Client: Which surface of the target does the binder cover?

Consultant: The target is a stress-response A/B barrel domain-containing protein from Nyssaceae, and the site spans helical segments, their connecting loop and neighbouring strands. Every structure and ranking here is computed, with no affinity measured.

Client: The target sequence is: MGKFRSITLIKLKEGDREEECVRMLEEQAKAKGLVIKSIEIEIGEDKITPEPLRHGFTHILMITFHTKEDFVAYRCDPKNAKFPSALSKSIEDLLIFNYEAVEL

The starting antibody Fv, numbered sequentially along each chain, is: VH: QVQLVQSGAEVKKPGASVKVSCKASGYKFKLHDLNWVRQATGQGLEWMGGMNPYTGETGYAQKFQGRVTMTTNTAISTAYMELSSLRSEDTAVYYCVRDPYIKIYYVPSSDFDPWGQGTLVTVSS VL: QSVLTQPPSASGTPGQRVTISCSGSSSNIGSDDVSWYQQLPGTAPKLLIYSNDNRPSGVPDRFSGSKSGTSASLAIGGLQSEDEADYYCAAWDDSLGGYVVFGGGTRLTVL

Predicted starting complex, target first:
């Protein structure tokens, strides 16, 4: 059975405080990991892809779950559900993609 | 500015259904949960449920399970609430309300801003 | 049958400070944030306080909120005639699979 993954692409508003926003995203990710210990969390900034090809998205949050049950538990916890007010003001758009990986 | 504009007043007979629309503007529609709250004349506020337009997930108050359906048409930034098997006690003003927080998944909160102007639904024989 | 209990009425004179209580339980106010709403006659409610004690832009600082244990309080200082309205507290309740609950409302009269 392949790993279950959740990807969130994040478009930060132009001219916002990128270092503060990244720190808040990292704190959010750490809090999510503390709630569900069987998940792996990665965050990154796309500094490589030209802006038109990434459609303005700047950051990725990727979460890997060992089981579908862990994904469901993650979604039921209110602490994982919303961005803090300050961060919500800095986010222009999200793209969420969830999948179960197929091993090739 | 963020606005929620609802469809006009409705008069229905007992047993019928009603579908109220809520057109959103001034924000990215898919990034915010929408909820519905009703208020009977001279009464308090009653939460009916909500949904995340991005995932399609819903949460309905237990009282309305089986009678309420909440949907969206993201292409036109419009939410809908349909209530079936109407009774006289369903006579109320129905509000659509926005959760002001950006959310990955539907999780209701009690913070609603803004509110729609309200839609009066009258159920009479 | 409101899970959140508010006094049905309150009153004060211009310039006074009035408080409105909201009593809940561990499943709602005890574990989640409280919001407050002002409803002027004939209008939709308006968010007045969020996250226990924060004011949205445009809400005067004479409105303040607080929370202690399973209870919350809305304070209105420097009472004005335009403050005459219905006031509701609200919270998430994690019982029965989760739902939003409103207090029964308090009718404030400015004398």
């Amino acid at each position: 059975m392949g790993k279950f993954r959740s990807i969130t692409l994040i478009k930060l508003k132009e001219g916002d405080r990128e270092e503060e926003c990244v720190r808040m995203l990292e704190e959010q990710a750490k809090a999510k990991g503390l709630v569900i210990k069987s998940i792996e969390i990665e965050i990154g900034e796309d500094k490589i892809t030209p802006e038109p090809l990434r459609h303005g998205f700047t950051h990725i949050l990727m979460i890997t779950f060992h089981t579908k049950e862990d994904f469901v538990a993650y979604r039921c916890d209110p602490k994982n559900a919303k961005f803090p007010s300050a961060l919500s003001k800095s986010i222009e758009d999200l793209l969420i993609f969830n999948y179960e990986a197929v091993e090739l | 500015q963020v606005q929620l504009v609802q469809s006009g007043a409705e008069v229905k007979k007992p047993g019928a259904s009603v579908k109220v629309s809520c057109k959103a503007s001034g924000y990215k529609f898919k990034l915010h949960d929408l909820n519905w709250v009703r208020q009977a004349t001279g009464q308090g506020l009653e939460w009916m449920g909500g949904m995340n337009p991005y995932t399609g997930e819903t949460g309905y108050a237990q009282k309305f399970q089986g009678r309420v359906t909440m949907t969206t048409n993201t292409a036109i930034s419009t939410a809908y609430m349909e209530l079936s098997s109407l009774r006289s006690e369903d006579t109320a003003v129905y509000y659509c309300v926005r959760d002001p927080y950006i959310k990955i998944y539907y999780v209701p909160s009690s913070d609603f801003d803004p509110w729609g102007q309200g839609t009066l639904v009258t159920v009479s024989s | 049958q409101s899970v959140l209990t508010q006094p049905p009425s309150a009153s004060g004179t211009p310039g006074q400070r009035v408080t409105i209580s909201c009593s809940g339980s561990s499943s709602n106010i005890g574990s989640d944030d409280v919001s407050w709403y002002q409803q002027l006659p004939g209008t939709a409610p308006k968010l007045l306080i969020y996250s226990n004690d924060n004011r949205p832009s445009g809400v005067p600082d004479r409105f303040s909120g607080s929370k202690s244990g399973t209870s919350a309080s809305l304070a209105i200082g420097g009472l004005q005639s335009e403050d005459e309205a219905d006031y509701y507290c609200a919270a998430w309740d994690d019982s029965l699979g989760g739902y939003v609950v409103f207090g029964g409302g308090t009718r404030l009269t400015v004398l």

Do heavy Leu31 to Glu and Tyr105 to Asn undermine the starting design?

Consultant: Yes, the prediction worsens. Both trade bulky, greasy side chains for polar ones, but neither design has a reliable binding pose, so contacts cannot explain it.

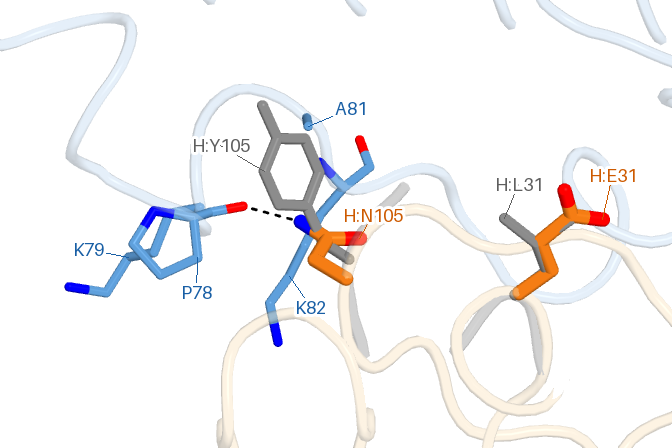
Heavy Leu31 to Glu and Tyr105 to Asn near target Pro78 and Lys82, old binder overlaid on the new pose, with old side chains gray, new ones orange and the target blue. Only one of the repeated predictions is pictured each time, with dashes for its possible hydrogen bonds; the text counts only contacts that most of the models share.

Client: Are heavy Tyr101 to Asn and Lys103 to Asp favourable?

Consultant: Yes, predicted binding improves, and this becomes the best design so far. A credible pose emerges in which CDR-H3 meets the target's loop. Asn101 rests against target Lys82 and Pro84 and hydrogen-bonds to the Ser85 backbone, while Asp103 forms a salt bridge with Lys82. Replacing a positive charge near that lysine plausibly helps, though the two replacements share the credit.

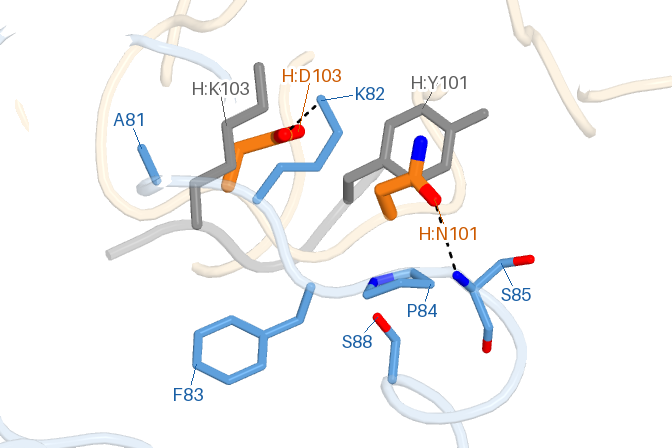
Heavy Tyr101 to Asn and Lys103 to Asp beside target Lys82, Pro84 and Ser85.

Client: Can heavy Lys30 to Ile with Asp103 to Asn be regarded as beneficial?

Consultant: No, the pair is inconsequential in the prediction and is not kept. Position 30 in CDR-H1 loses its salt bridge to target Asp93. Asn103 only grazes target Ala81 and Lys82, and heavy Asp99 also stops pairing with Lys82. These charge pairs appear dispensable here.

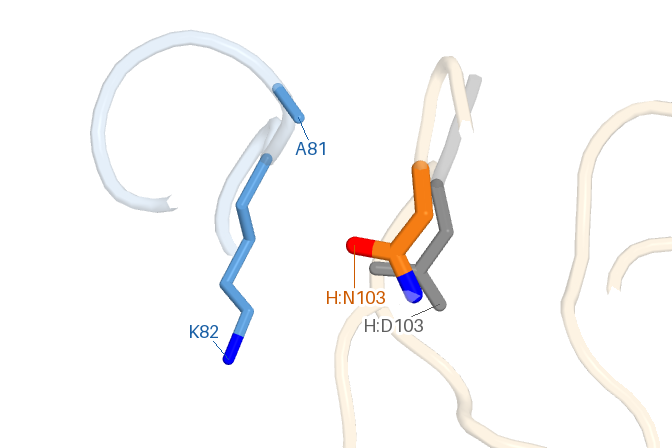
Heavy Asp103 to Asn beside target Ala81 and Lys82.

Client: Do heavy Asn101 to Gln, Ile102 to Met and Asp103 to Glu sacrifice binding strength?

Consultant: Yes, predicted strength falls, and the pose becomes uncertain. Ile102 normally nestles against target Phe83, Ser88 and Ile91, with its backbone hydrogen-bonded to Phe83 and Ser88. Lengthening three consecutive side chains may spoil that close fit, but none can be singled out.

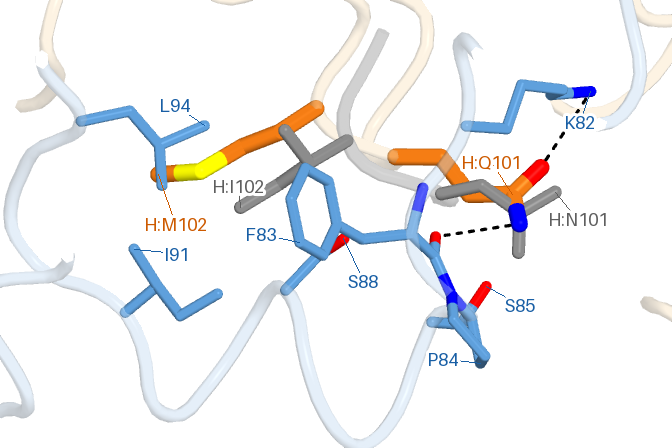
Heavy Asn101 to Gln and Ile102 to Met near target Phe83, Ser88 and Ile91.

Client: Would swapping in heavy Ile102 to Asn and Ile104 to Met improve our hit?

Consultant: No, it is a predicted setback, again without a dependable pose. Ile104 ordinarily touches target Ala81, Phe83 and Ile96 and makes a backbone hydrogen bond with Ala81. Branched, nonpolar isoleucines probably suit this hydrophobic patch better than a polar amide and a flexible methionine.

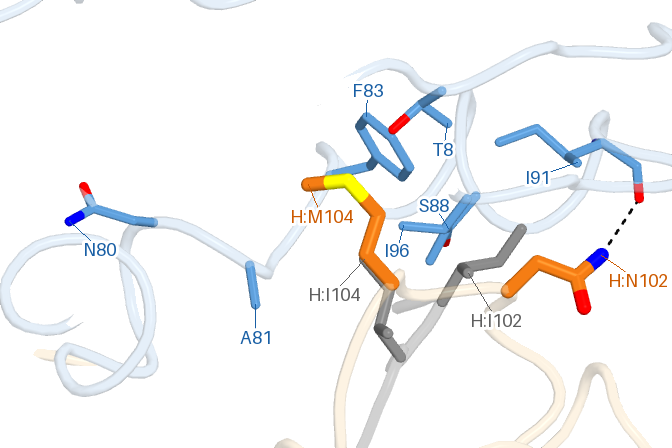
Heavy Ile102 to Asn and Ile104 to Met near target Ala81, Phe83, Ile91 and Ile96.

Client: Do heavy His32 to Asn and Asn101 to Asp undermine the best design so far?

Consultant: No, the candidate keeps pace in the prediction, without displacing it. His32 only brushes target Ser88, so little is lost there. Asp101 gives up target Lys82 and Pro84 but still hydrogen-bonds to Ser85, and heavy Asp103 settles against Lys82. It looks like an even exchange.

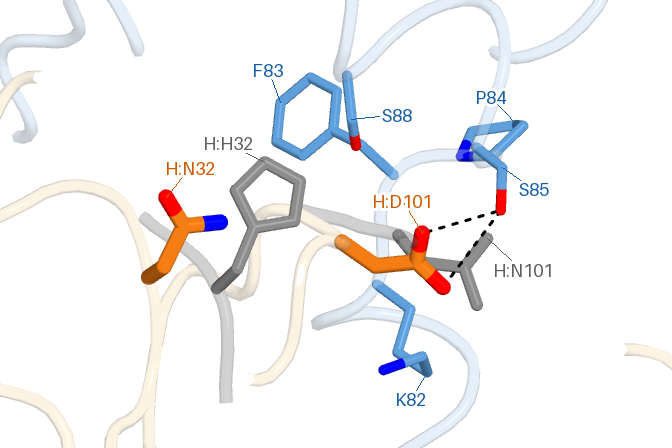
Heavy His32 to Asn and Asn101 to Asp near target Ser85 and Ser88.

Client: Are heavy Lys28 to Tyr and Pro108 to Tyr favourable?

Consultant: Yes, they are predicted to help, and both carry forward. Pro108 hardly reaches target Lys82, whereas Tyr108 lies against Pro78, Lys79 and Lys82. An aromatic ring suits proline and the hydrocarbon stems of lysines. Tyr28 trades a hydrogen bond to the target Glu92 backbone for added contact with Ile91, and heavy Ile104 reaches target Leu94. Broader packing seems to outweigh the loss of salt bridges from heavy Asp99 and Asp103 to Lys82.

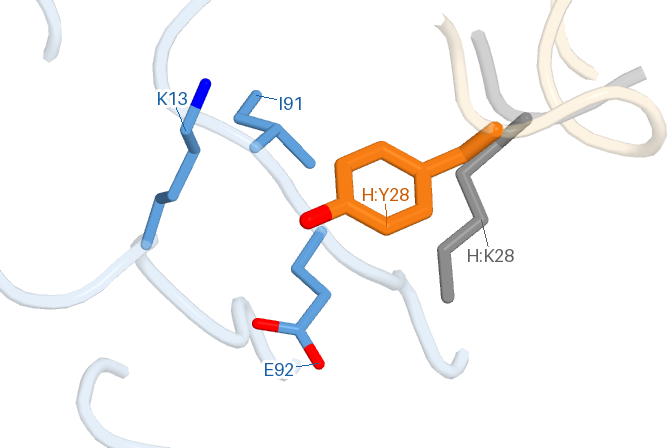
Heavy Lys28 to Tyr beside target Ile91 and Glu92.

Client: Are heavy Asn101 to Glu and light Gly98 to Asn beneficial?

Consultant: No, they are strongly detrimental in the prediction. Glu101 loses the hydrogen bond to target Ser85 but joins heavy Asp99 and Asp103 in salt bridges to Lys82. Meanwhile heavy Ile104 leaves target Phe83 and Leu94, and heavy Pro100 leaves Ser85. Charge pairing may not repay that lost packing. Light position 98 makes no lasting contact either way, though replacing glycine could alter CDR-L3.

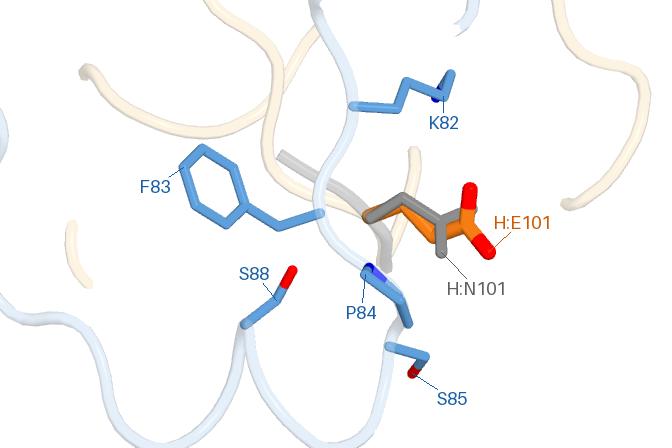
Heavy Asn101 to Glu beside target Lys82, Pro84 and Ser85.

Client: Do heavy Asp33 to Ala, Pro100 to Leu and Asn101 to Glu sacrifice strength?

Consultant: Yes, predicted strength drops sharply, and no trustworthy pose remains. Asp33 has no consistent target contact to lose, but Pro100 sits against target Ser85, and its rigid ring may help shape CDR-H3. The cause cannot be pinned on one replacement.

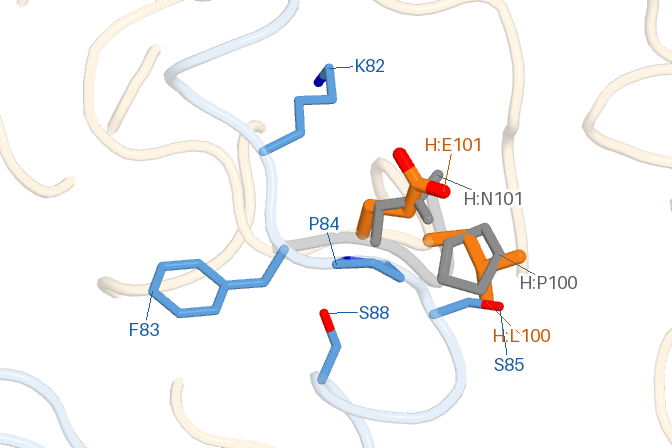
Heavy Pro100 to Leu and Asn101 to Glu near target Lys82 and Ser85.

Client: Would heavy Tyr28 to Lys, Asn101 to Glu and Tyr106 to Thr improve our hit?

Consultant: Yes, this is a predicted improvement and the new best design so far. The restored Lys28 leaves target Ile91 and Glu92 for a salt bridge with Asp93. Glu101 lies along target Lys82, Pro84 and Ser85, while heavy Asp99 supplies the salt bridge to Lys82. The smaller Thr106 gives up Cys76 and a hydrogen bond to the Arg75 backbone, fitting against Pro78 and Ala81. Heavy Tyr108 gains a backbone hydrogen bond to Lys82. Glu101 is evidently acceptable with these partners, so it alone does not explain the earlier losses.

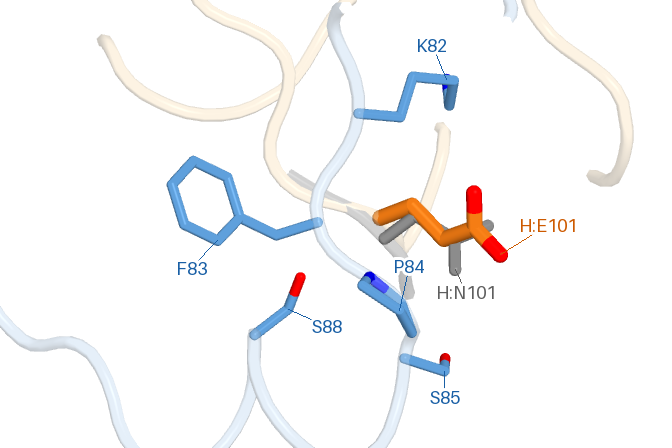
Heavy Asn101 to Glu near target Lys82, Phe83, Pro84 and Ser85.

Client: Do heavy Leu31 to Phe, Tyr105 to Asp and Tyr108 to Asn undermine that design?

Consultant: Yes, the prediction is far worse, and the pose is no longer convincing. Leu31 normally contacts target Asp93 and Leu94, Tyr105 leans on Arg75, and Tyr108 covers Pro78 and Lys82. Small polar residues probably cannot replace those rings, even an aspartate near an arginine, and Phe31 may also crowd its site.

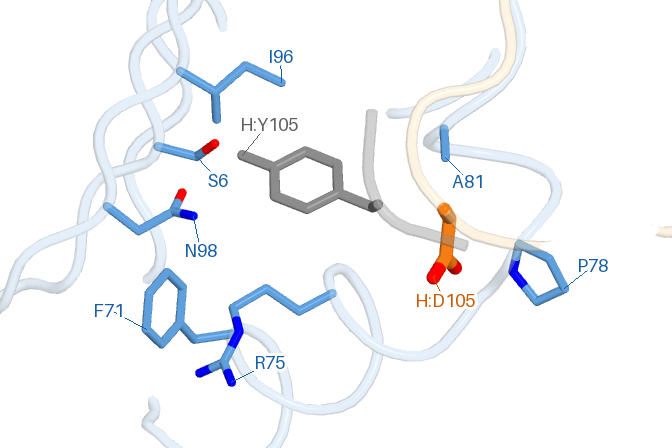
Heavy Tyr105 to Asp near target Phe71, Arg75 and Ile96.

Client: Are heavy Thr106 to Leu and Tyr108 to Asn favourable?

Consultant: No, they are predicted to be very unfavourable. Leu106 loses threonine's hold on target Pro78 and Ala81, and Asn108 merely skims Pro78 and Lys82. Heavy Val107 moves against those last two residues, apparently without compensating, and light Asp32 loses its salt bridge to target Lys79.

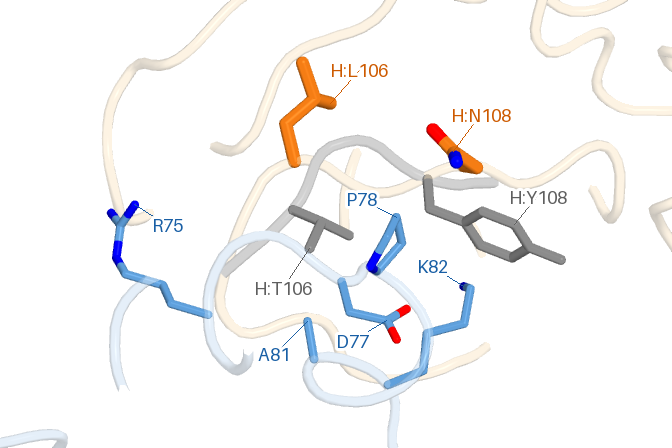
Heavy Thr106 to Leu and Tyr108 to Asn near target Pro78, Ala81 and Lys82.

Client: Can heavy Glu101 to Gly, Tyr108 to Phe and Ser109 to Thr be considered beneficial?

Consultant: No, the computed result is much worse. Gly101 has no side chain to lay along the target's loop and may loosen CDR-H3. Phe108 disengages, heavy Thr106 leaves target Pro78, and heavy Ile104 leaves Leu94. Thr109 contacts target Lys82 more firmly and heavy Asp33 pairs with it, but these gains appear insufficient.

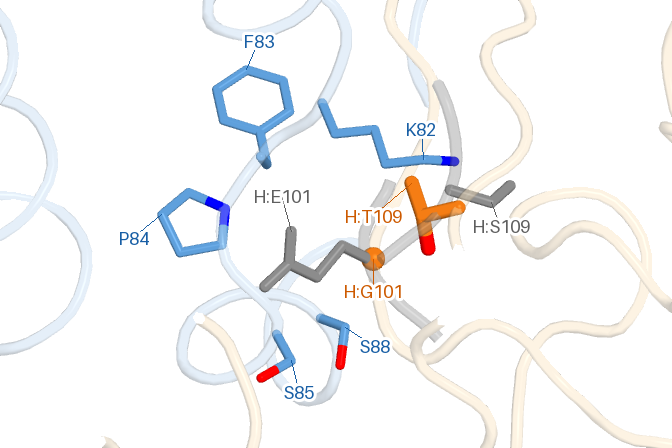
Heavy Glu101 to Gly and Ser109 to Thr near target Lys82 and Ser85.

Client: Do heavy Tyr54 to Met and Tyr108 to Phe sacrifice strength?

Consultant: No, predicted strength is preserved, and the best design so far stays. Position 54 in CDR-H2 shifts from a faint contact with target Ile96 to one with Leu94. Here Phe108 covers target Pro78, Lys79 and Lys82 and keeps the backbone hydrogen bond. The ring therefore seems to matter more than the hydroxyl, which points to Gly101 or Thr109 in the previous loss.

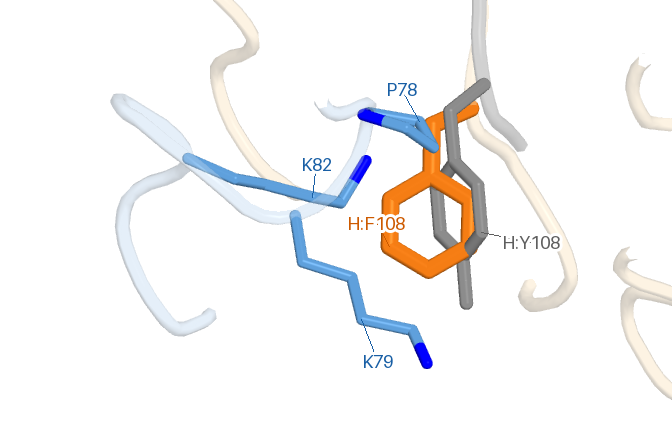
Heavy Tyr108 to Phe beside target Pro78, Lys79 and Lys82.

Client: Would light Asp32 to Tyr and Pro56 to Ala improve our hit?

Consultant: Yes, the prediction improves, and both are kept. In CDR-L1, Tyr32 replaces a salt bridge to target Lys79 with packing against it. Heavy Asp103 gains target Ala81 and heavy Ser110 gains Lys82, while heavy Glu101 leaves Pro84 and heavy Thr106 leaves Pro78. Light position 56 stays off the target, making Tyr32 the likelier contributor, though it is not tested alone.

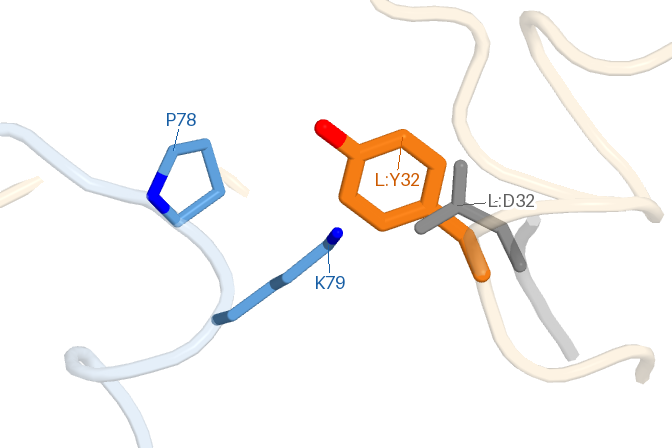
Light Asp32 to Tyr beside target Pro78 and Lys79.

Client: Which design is best overall?

Consultant: That candidate, with this sequence: VH: QVQLVQSGAEVKKPGASVKVSCKASGYKFKLHDLNWVRQATGQGLEWMGGMNPYTGETGYAQKFQGRVTMTTNTAISTAYMELSSLRSEDTAVYYCVRDPEIDIYTVYSSDFDPWGQGTLVTVSS VL: QSVLTQPPSASGTPGQRVTISCSGSSSNIGSYDVSWYQQLPGTAPKLLIYSNDNRASGVPDRFSGSKSGTSASLAIGGLQSEDEADYYCAAWDDSLGGYVVFGGGTRLTVL

It carries heavy Tyr101 to Glu, Lys103 to Asp, Tyr106 to Thr and Pro108 to Tyr, plus light Asp32 to Tyr and Pro56 to Ala. Its predicted binding is far better than the start's, with moderate confidence in the interface.

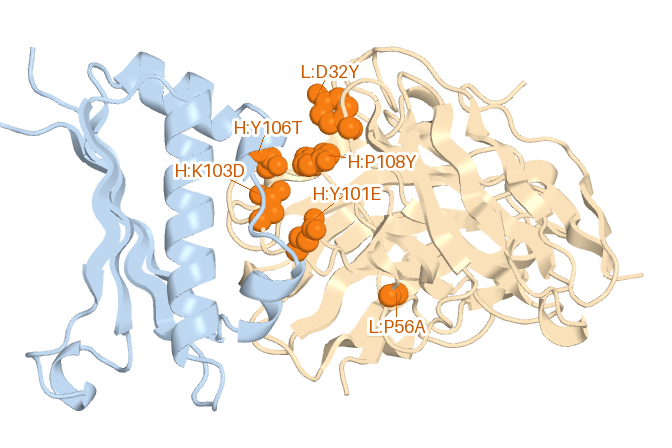
The final complex, with the target pale blue, the binder pale orange and side chains that differ from the start as orange spheres.

Client: What does this target want from a binder?

Consultant: The predictions favour an interface led by CDR-H3. Keep isoleucines at heavy 102 and 104 for target Phe83, Ile91, Leu94 and Ile96, with heavy Leu31 alongside. Use aromatic rings at heavy 105 against target Arg75, heavy 108 against Pro78 and Lys82, and light 32 against Lys79. Heavy 101 takes Asn, Asp or Glu depending on its partners, and Thr suits heavy 106.

Acidic residues at heavy 33, 99 and 103 complement target Lys82, and heavy Lys28 complements Asp93, but extra salt bridges do not seem to make up for lost packing. The predictions discourage replacing the isoleucines or heavy Pro100, putting small polar residues at heavy 105 or 108, and using Gly at 101 or Leu at 106, though each warning comes from combined replacements.